The target is DDW89_05570, a UPF0102 family protein from Gammaproteobacteria, possibly represented here by a single domain. The binder is a helical minibinder of 90 residues.

Target sequence: MSGSGAQAEDIALEHLLGRGLQLITRNYRCRGGEIDLIMSDKQILVFIEVRHRTRTDFGTPEATVSHSKRRRLVLAARTYLYTHLMYAARPMRFDVLAIQGPLLERRIRWVQNAFASDE

Starting binder: MLREDLEELAEDDSPDSLERLREILARHADDPRIRRALERVADVDEDDEELVDAIILMVHAYVKHGPPSAREIFRGSRIANRFFDALAAQ

Structure prediction before any mutation:
């Protein structure tokens, strides 16, 4: 049985599937990084960071991803493209799916294009 | 053997990966482009783990998949584009 993080990822996946995205893979791990969900939105390759905080605090920007975490996510995404060249020319974007509160009373925020791959 | 050496490096998540990259490049430095790559990684701070990981991927993508594919993988990165431009210069 999965822990709380795995439940949050399942909730995120179900939400995004309901919005019409298709799953490519989940829990991708590589040198130096990890991506929670890799999905497609039509032709766009979407790399998704799932964040879950059980405390209900609406004053904190839940979609904010630190500079160091952004760089790790971008590197992991490029590693994925390196090993899956059929996707290398597709448009790509980085989304954050934020889940706040207890999982039974959760609120979901889907932030598309949460950050860019450029430096 | 450059390709095989780089594939071996990519599979080994060791803490001395940058030194190993430099050793691999040095063994193949009779190729001017590889020598230029070695020069560009010579002073990289091994404690900058994100840069080290990015550099290893840049070199690997260029060698394994060729320049057009490497540039697609690293689109949007000014550092990577300058690196690939330097390797293409004659």

The site centers on a helical stretch of the target that presents Ser68, Arg71, Arg72, Leu75, Arg78, Thr79, Leu81, Tyr82 and Leu85. Loops contribute Arg31 and the segment around Arg90. The binder meets this surface mainly with helices 4 and 5, while the region between helices 1 and 2 reaches Arg31.

All structures and binding changes here are computed by a model that assesses predicted interfaces, and none is measured. Each variant is built on and compared with the reference, the best design so far, which is initially the starting binder.

## Variant 1: D53E and H60A

Both mutations lie in binder helix 4. Asp53 forms salt bridges with the target's Arg31 and Arg72, and His60 rests against its Tyr82 and hydrogen bonds to it.

Predicted affinity increases, and this variant becomes the reference. Glu53 pairs with Arg31 alone, Ala60 still touches Tyr82, and binder Asp48 gains a salt bridge to Arg71. A longer acid may reach Arg31 more comfortably, or a smaller neighbor may suit Tyr82, but the two effects cannot be separated.

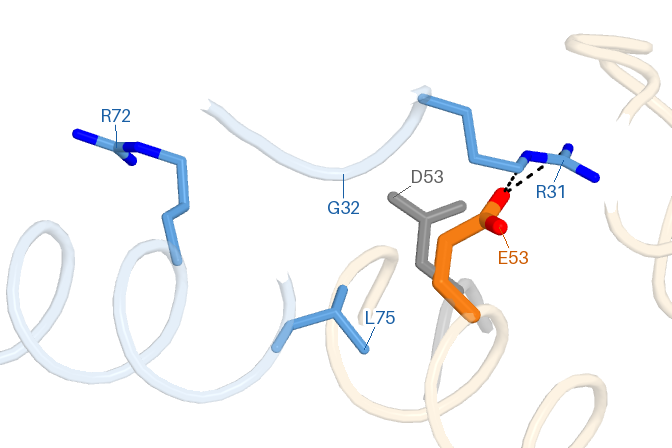
D53E near the target's Arg31, Arg72 and Leu75, with the old side chain gray, the new one orange and target residues blue. These views use one predicted model apiece and draw its polar contacts as dashes; the text counts only contacts that most of the models share.

## Variant 2: E23A

Glu23, in binder helix 2, has no persistent contact with the target.

The variant ranks about level with the reference, which stays in place. Ala23 makes no lasting contact either, so the position probably matters little to the interface.

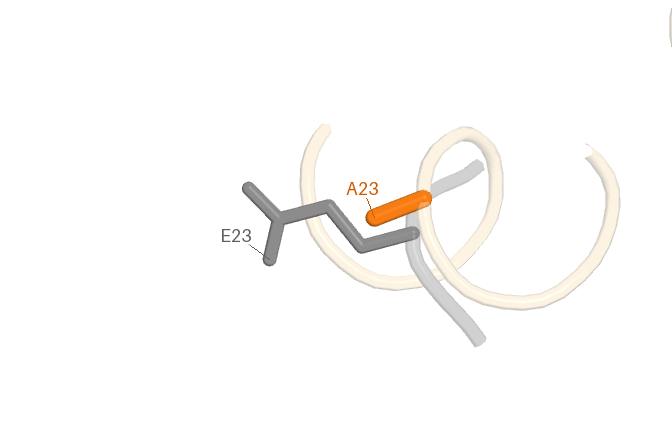
E23A, with no target residue near enough to draw.

## Variant 3: D12S and F74E

Asp12, in a binder loop, hydrogen bonds through its backbone to the target's Arg31. Phe74, in helix 5, leans on the target's Arg78.

Predicted affinity decreases sharply, and the pair is dropped. The model finds no reliable binding arrangement. Serine could in principle keep a backbone bond, so the lost aromatic surface against Arg78 is a plausible cause, though neither mutation is tested alone.

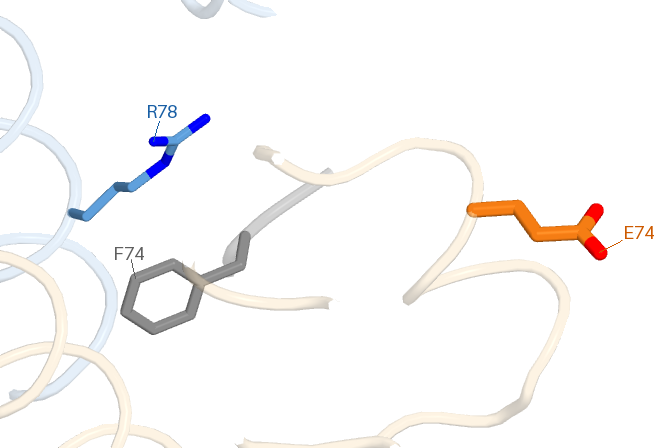
F74E beside target Arg78, superimposed on the reference pose.

## Variant 4: K64D

Lys64, in binder helix 4, lies against the target's Tyr82.

The mutation is expected to reduce affinity greatly and is not kept. Asp64 still touches Tyr82, and binder Glu7 joins it, but the Asp48 salt bridge to target Arg71 and the Glu72 contact with target Ala89 disappear. Lysine's long, positively tipped chain likely suits an aromatic ring better than a short acid does.

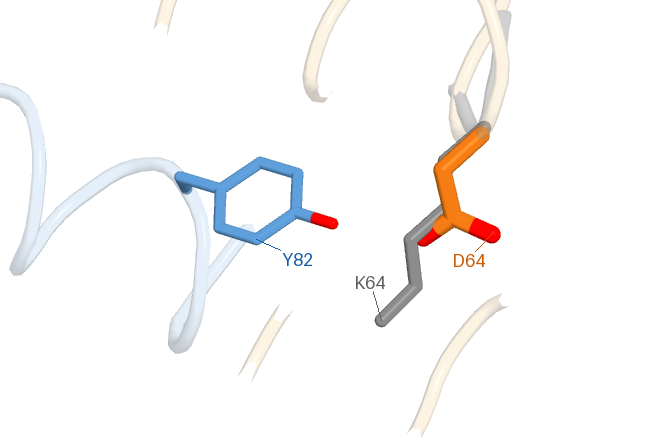
K64D next to target Tyr82.

## Variant 5: E53D and I73W

Binder Glu53 pairs with the target's Arg31. Ile73, in helix 5, nestles among the target's Arg78, Leu81, Tyr82 and Leu85, and its backbone hydrogen bonds to Arg78.

This variant ranks far lower, with no dependable pose, and is discarded. Aspartate at 53 was compatible with the starting complex, so suspicion falls mainly on tryptophan, which may be too large for the space isoleucine fills.

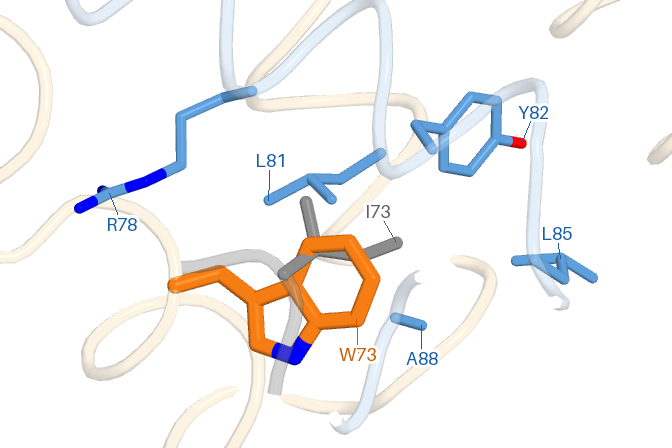
I73W among target Arg78, Leu81, Tyr82 and Leu85.

## Variant 6: A61L

Ala61, in binder helix 4, sits against the target's Tyr82.

Leucine here is predicted to weaken binding severely, so alanine stays. No convincing complex emerges. The helix probably approaches Tyr82 so closely that a methyl group fits where a larger side chain would push the partners apart.

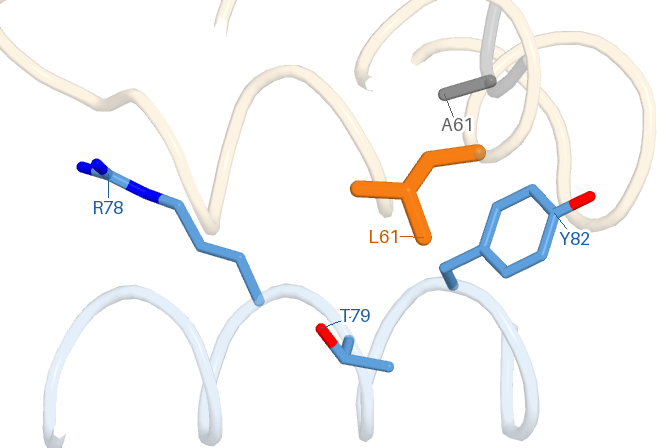
A61L with target Arg78, Thr79 and Tyr82, overlaid on the reference pose.

## Variant 7: L9I and A60R

Leu9, in binder helix 1, makes a backbone hydrogen bond to the target's Arg31. Ala60 contacts the target's Tyr82.

Predicted affinity falls steeply, and the reference is unchanged. The binder cannot be placed with confidence. Arginine adds length and positive charge near an arginine-rich surface, while isoleucine's branching close to the backbone could disturb helix 1. Either might be responsible.

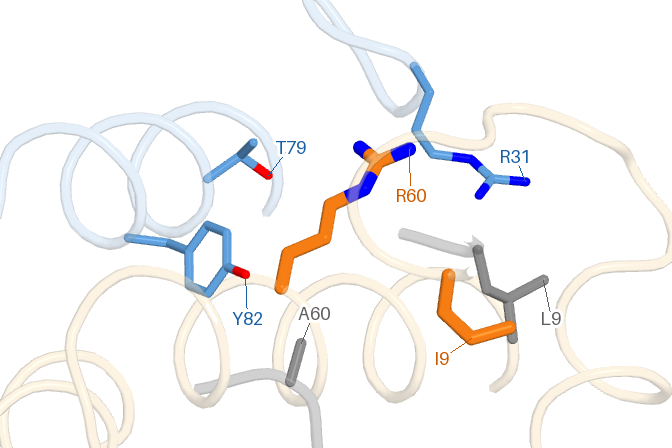
A60R and L9I with target Arg31, Thr79 and Tyr82, superimposed on the reference pose.

## Variant 8: A10L and H65Y

Ala10, in binder helix 1, only grazes the target's Arg31. His65, in helix 4, hydrogen bonds to the backbone of target Tyr82 and contacts both that residue and Leu85.

Predicted affinity increases substantially, making this the new reference. Tyr65 preserves the histidine's contacts, Leu10 reaches Tyr82, and binder Glu7 gains a hydrogen bond to the same tyrosine. Enclosing Tyr82 more fully with nonpolar surface is the likely benefit, although the credit belongs to the pair.

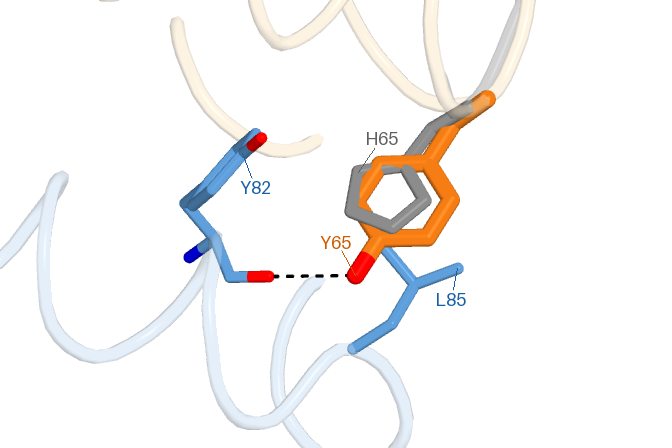
H65Y alongside target Tyr82 and Leu85.

## Variant 9: L57S and R75D

Leu57, in binder helix 4, contacts the target's Arg78, Thr79 and Tyr82. Binder Arg75, in the loop after helix 5, hydrogen bonds through its backbone to Arg78 and also bonds to the backbone of target Arg90.

The variant ranks much lower and is set aside. Its pose is unresolved. Serine removes central hydrophobic bulk, and aspartate cannot donate side-chain hydrogen bonds as arginine does, so both mutations may contribute.

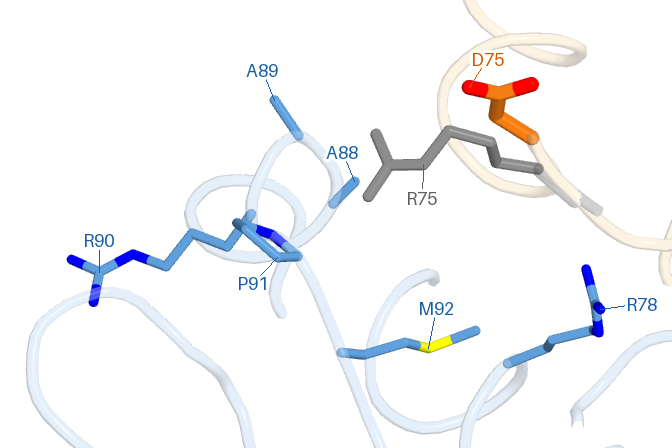
R75D near target Arg78, Ala88 and Arg90, overlaid on the reference pose.

## Variant 10: L10M and A61K

Binder Leu10 and Ala61 both touch the target's Tyr82, from helices 1 and 4 respectively.

Together the mutations are expected to reduce affinity heavily, and neither is retained. The model yields no trustworthy arrangement. Lysine may crowd position 61, as leucine appeared to, leaving the effect of methionine unknown.

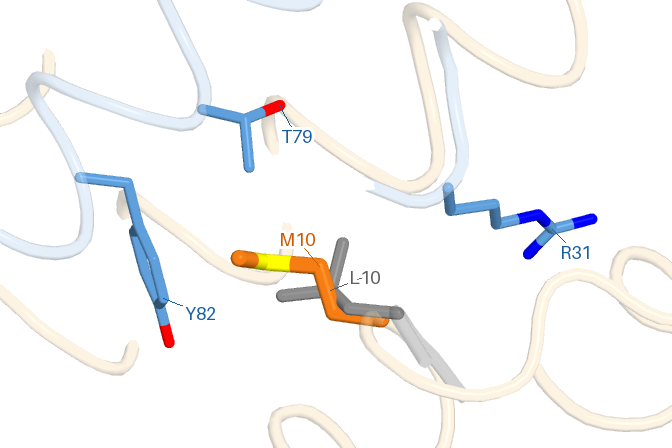
L10M with target Arg31, Thr79 and Tyr82, superimposed on the reference pose.

## Variant 11: S17G

Ser17, in binder helix 2, hydrogen bonds to the target's Arg31.

Glycine is predicted to strengthen binding, and the variant takes over as the reference. Gly17 itself hardly contacts Arg31. That arginine trades its bond to the Leu9 backbone for a backbone-to-backbone bond with Leu10, and it now lies near the like-charged binder Arg20. Binder Glu50 hydrogen bonds to target Ser68, while Glu7 loses its bond to Tyr82. Removing the serine side chain may let Arg31 settle better against the binder's main chain.

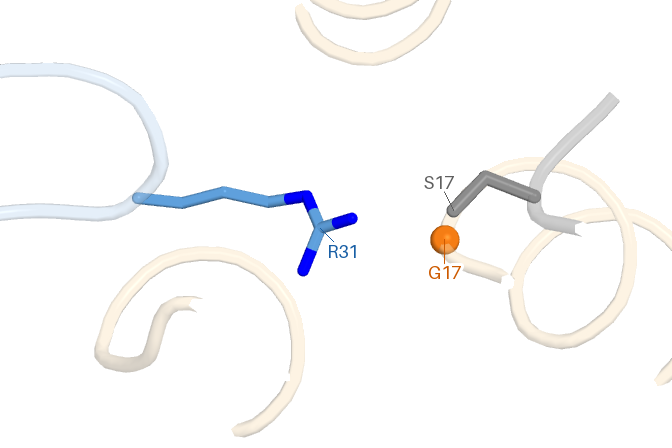
S17G near target Arg31.

## Variant 12: D48Y and I73F

Asp48, in the binder loop before helix 4, forms a salt bridge with the target's Arg71. Ile73 occupies the patch formed by the target's Arg78, Leu81, Tyr82 and Leu85.

A large decrease in predicted affinity rules out this pair. No pose is well supported. Tyrosine gives up the charge that pairs with Arg71, and phenylalanine may fit the patch poorly, but their shares are uncertain.

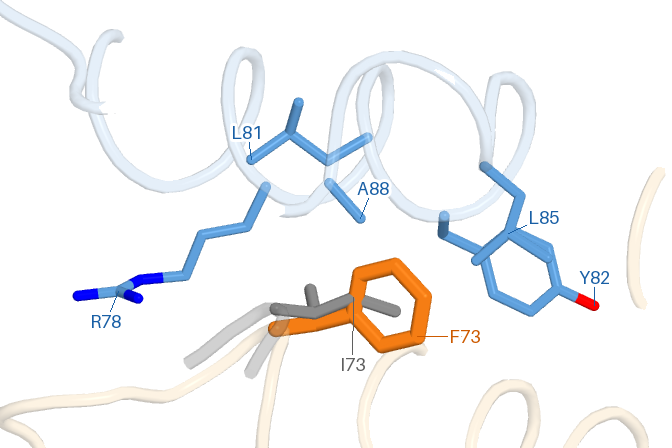
I73F facing target Arg78, Leu81, Tyr82 and Leu85.

## Variant 13: I73M

This time binder Ile73 changes alone, at its seat between target Arg78, Leu81, Tyr82 and Leu85.

The variant ranks far below the reference, so isoleucine remains. Met73 keeps the backbone bond to Arg78 but no longer packs against it. Binder Asp48 and Glu50 lose salt bridges to target Arg71 and Arg72 respectively, and binder Ser69 leaves Leu85. Hydrophobicity alone seems insufficient, and isoleucine's compact, branched shape may set how the whole binder sits.

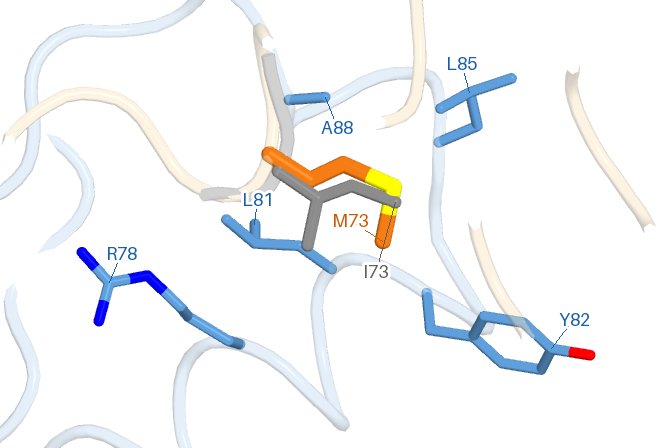
I73M surrounded by target Arg78, Leu81, Tyr82 and Leu85.

## Variant 14: A54E and Y65R

Both positions belong to binder helix 4. Ala54 brushes the target's Leu75, while Tyr65 contacts its Tyr82 and Leu85 and hydrogen bonds to the Tyr82 backbone.

Predicted affinity is essentially unchanged, and the reference stands. Glu54 adds a salt bridge to target Arg71. Arg65 maintains the interactions with Tyr82 but loses Leu85. A gain and a loss may cancel, or both may be small.

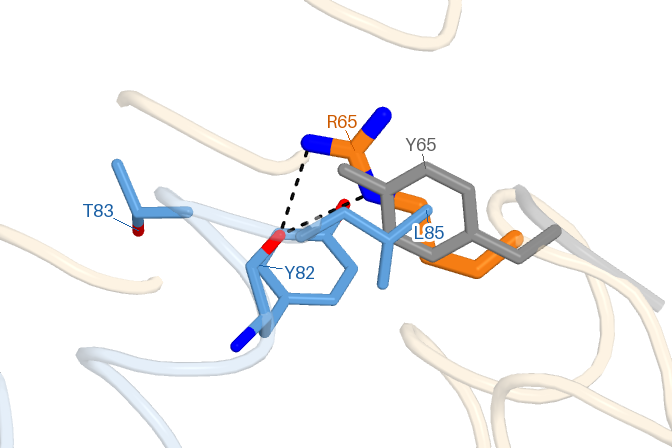
Y65R beside target Tyr82, Thr83 and Leu85.

## Variant 15: K64W

Binder Lys64, which rests on the target's Tyr82, now becomes a large aromatic residue.

Binding is predicted to weaken greatly, and lysine is kept. The binder adopts a different pose, with Trp64 against target Arg31, Gly32 and Leu75. The bulky ring may not fit beside Tyr82. Taken with K64D, this suggests the position prefers a long but slender side chain.

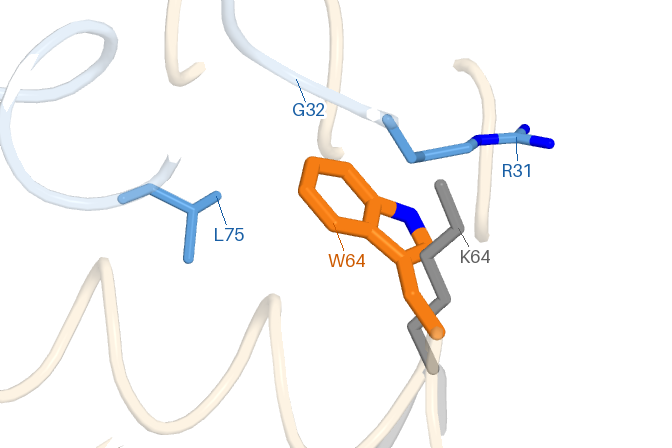
K64W with target Arg31, Gly32 and Leu75, the reference binder overlaid on the variant's pose.

## Variant 16: E11V and I73F

Glu11, in binder helix 1, has only marginal contact with the target's Arg31. Ile73 spans the target's Arg78, Leu81, Tyr82 and Leu85.

Predicted affinity decreases by a wide margin, and both mutations are dropped. Val11 remains marginal, whereas Phe73 loses Leu85 and the backbone bond to Arg78. Binder Glu7, Leu9 and Glu53 gain contacts, but Asp48 loses its salt bridge to target Arg71 and Glu50 no longer packs against Ser68 or Arg71. Phenylalanine is the likelier cause, since every variant replacing Ile73 ranks much lower.

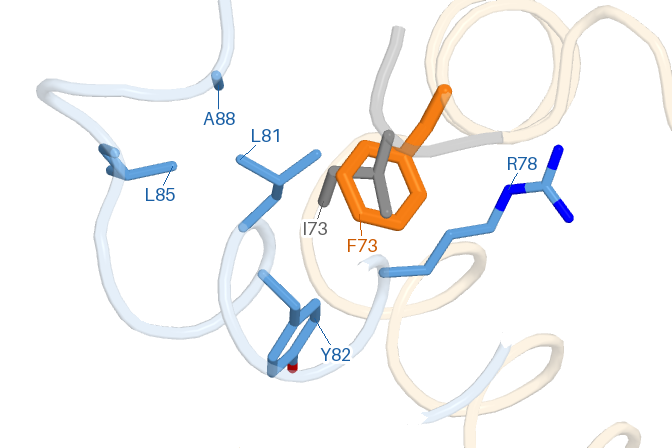
I73F amid target Arg78, Leu81, Tyr82 and Leu85.

## Variant 17: L51D and A54Y

In binder helix 4, Leu51 just skims the target's Arg71, and Ala54 is similarly peripheral to its Leu75.

The variant ranks roughly the same and does not replace the reference. Asp51 forms a salt bridge with Arg71, and Tyr54 lies against target Arg78 and hydrogen bonds to it. However, binder Asp48 loses Arg71 and Glu50 loses Ser68, so the new interactions appear to substitute for existing ones.

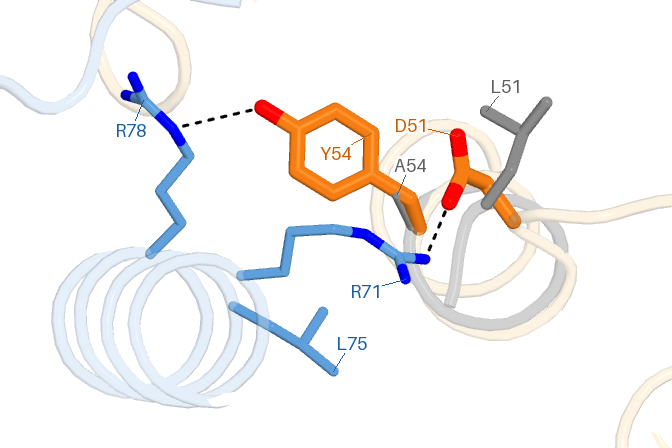
A54Y and L51D facing target Arg71, Leu75 and Arg78.

## Variant 18: E53A

Binder Glu53 lies against the target's Arg31 and Leu75 and forms a salt bridge with Arg31.

Alanine is expected to reduce affinity strongly and is not adopted. Ala53 loses Arg31 and scarcely reaches Leu75. Binder Asp48, Glu50 and Ser69 also lose contacts with target Arg71, Ser68 and Leu85 respectively. The acid likely anchors helix 4, helping to hold more distant contacts in place.

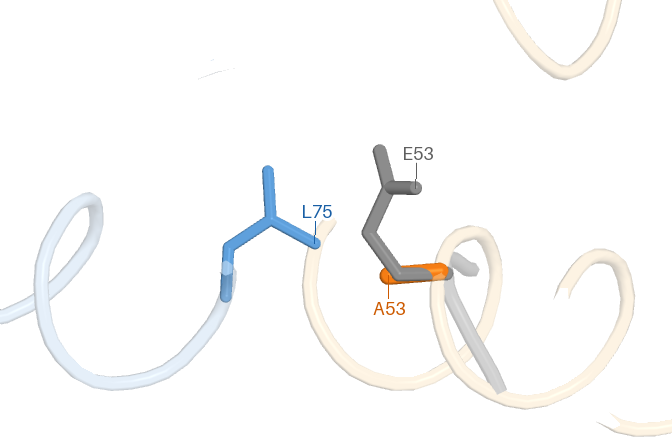
E53A near target Leu75, with the reference binder superimposed on the variant's pose.

## What the predictions favor

The best design is variant 11, carrying A10L, S17G, D53E, H60A and H65Y. It ranks far higher than the starting binder, and its interface is predicted with confidence.

Final binder: MLREDLEELLEDDSPDGLERLREILARHADDPRIRRALERVADVDEDDEELVEAIILMVAAYVKYGPPSAREIFRGSRIANRFFDALAAQ

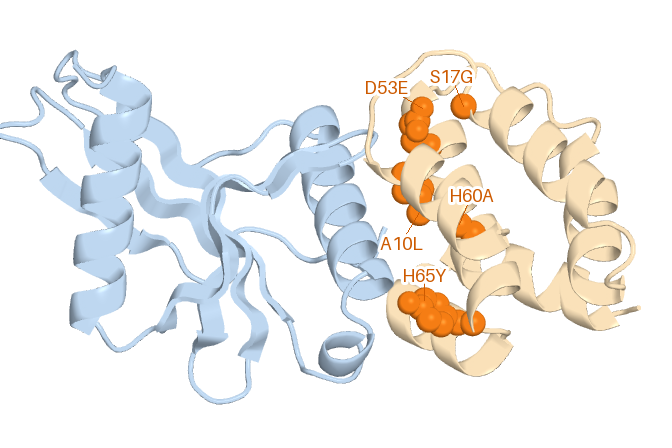
The whole final complex, with the target pale blue, the binder pale orange and side chains that differ from the start as orange spheres.

The predictions favor a close-fitting enclosure around the target's Tyr82, built from binder Leu10, Leu57, Ala60, Ala61, Lys64 and Tyr65. Position 61 appears to need a small side chain and position 64 a long, slender one. Alanine at 60 and the nonpolar residues at 10 and 57 are supported only by paired mutations. At 65, histidine, tyrosine and arginine all hydrogen bond to the Tyr82 backbone. Position 73 favors isoleucine for the patch between Arg78, Leu81, Tyr82 and Leu85, with binder Phe74 and Arg75 also holding Arg78.

The target's arginines call for well-placed acids: binder Glu53 for Arg31, and Asp48 and Glu50 for Arg71 and Arg72. Arg31 also engages the binder backbone at 10, 12 and 14, with glycine preferred to serine at 17. Extra polar contacts from 51 and 54 bring no net predicted gain in the combinations tried. The changes to avoid are adding bulk at 61, putting a short acid or a large ring at 64, exchanging Ile73 for methionine or an aromatic residue, and removing the acid at 53.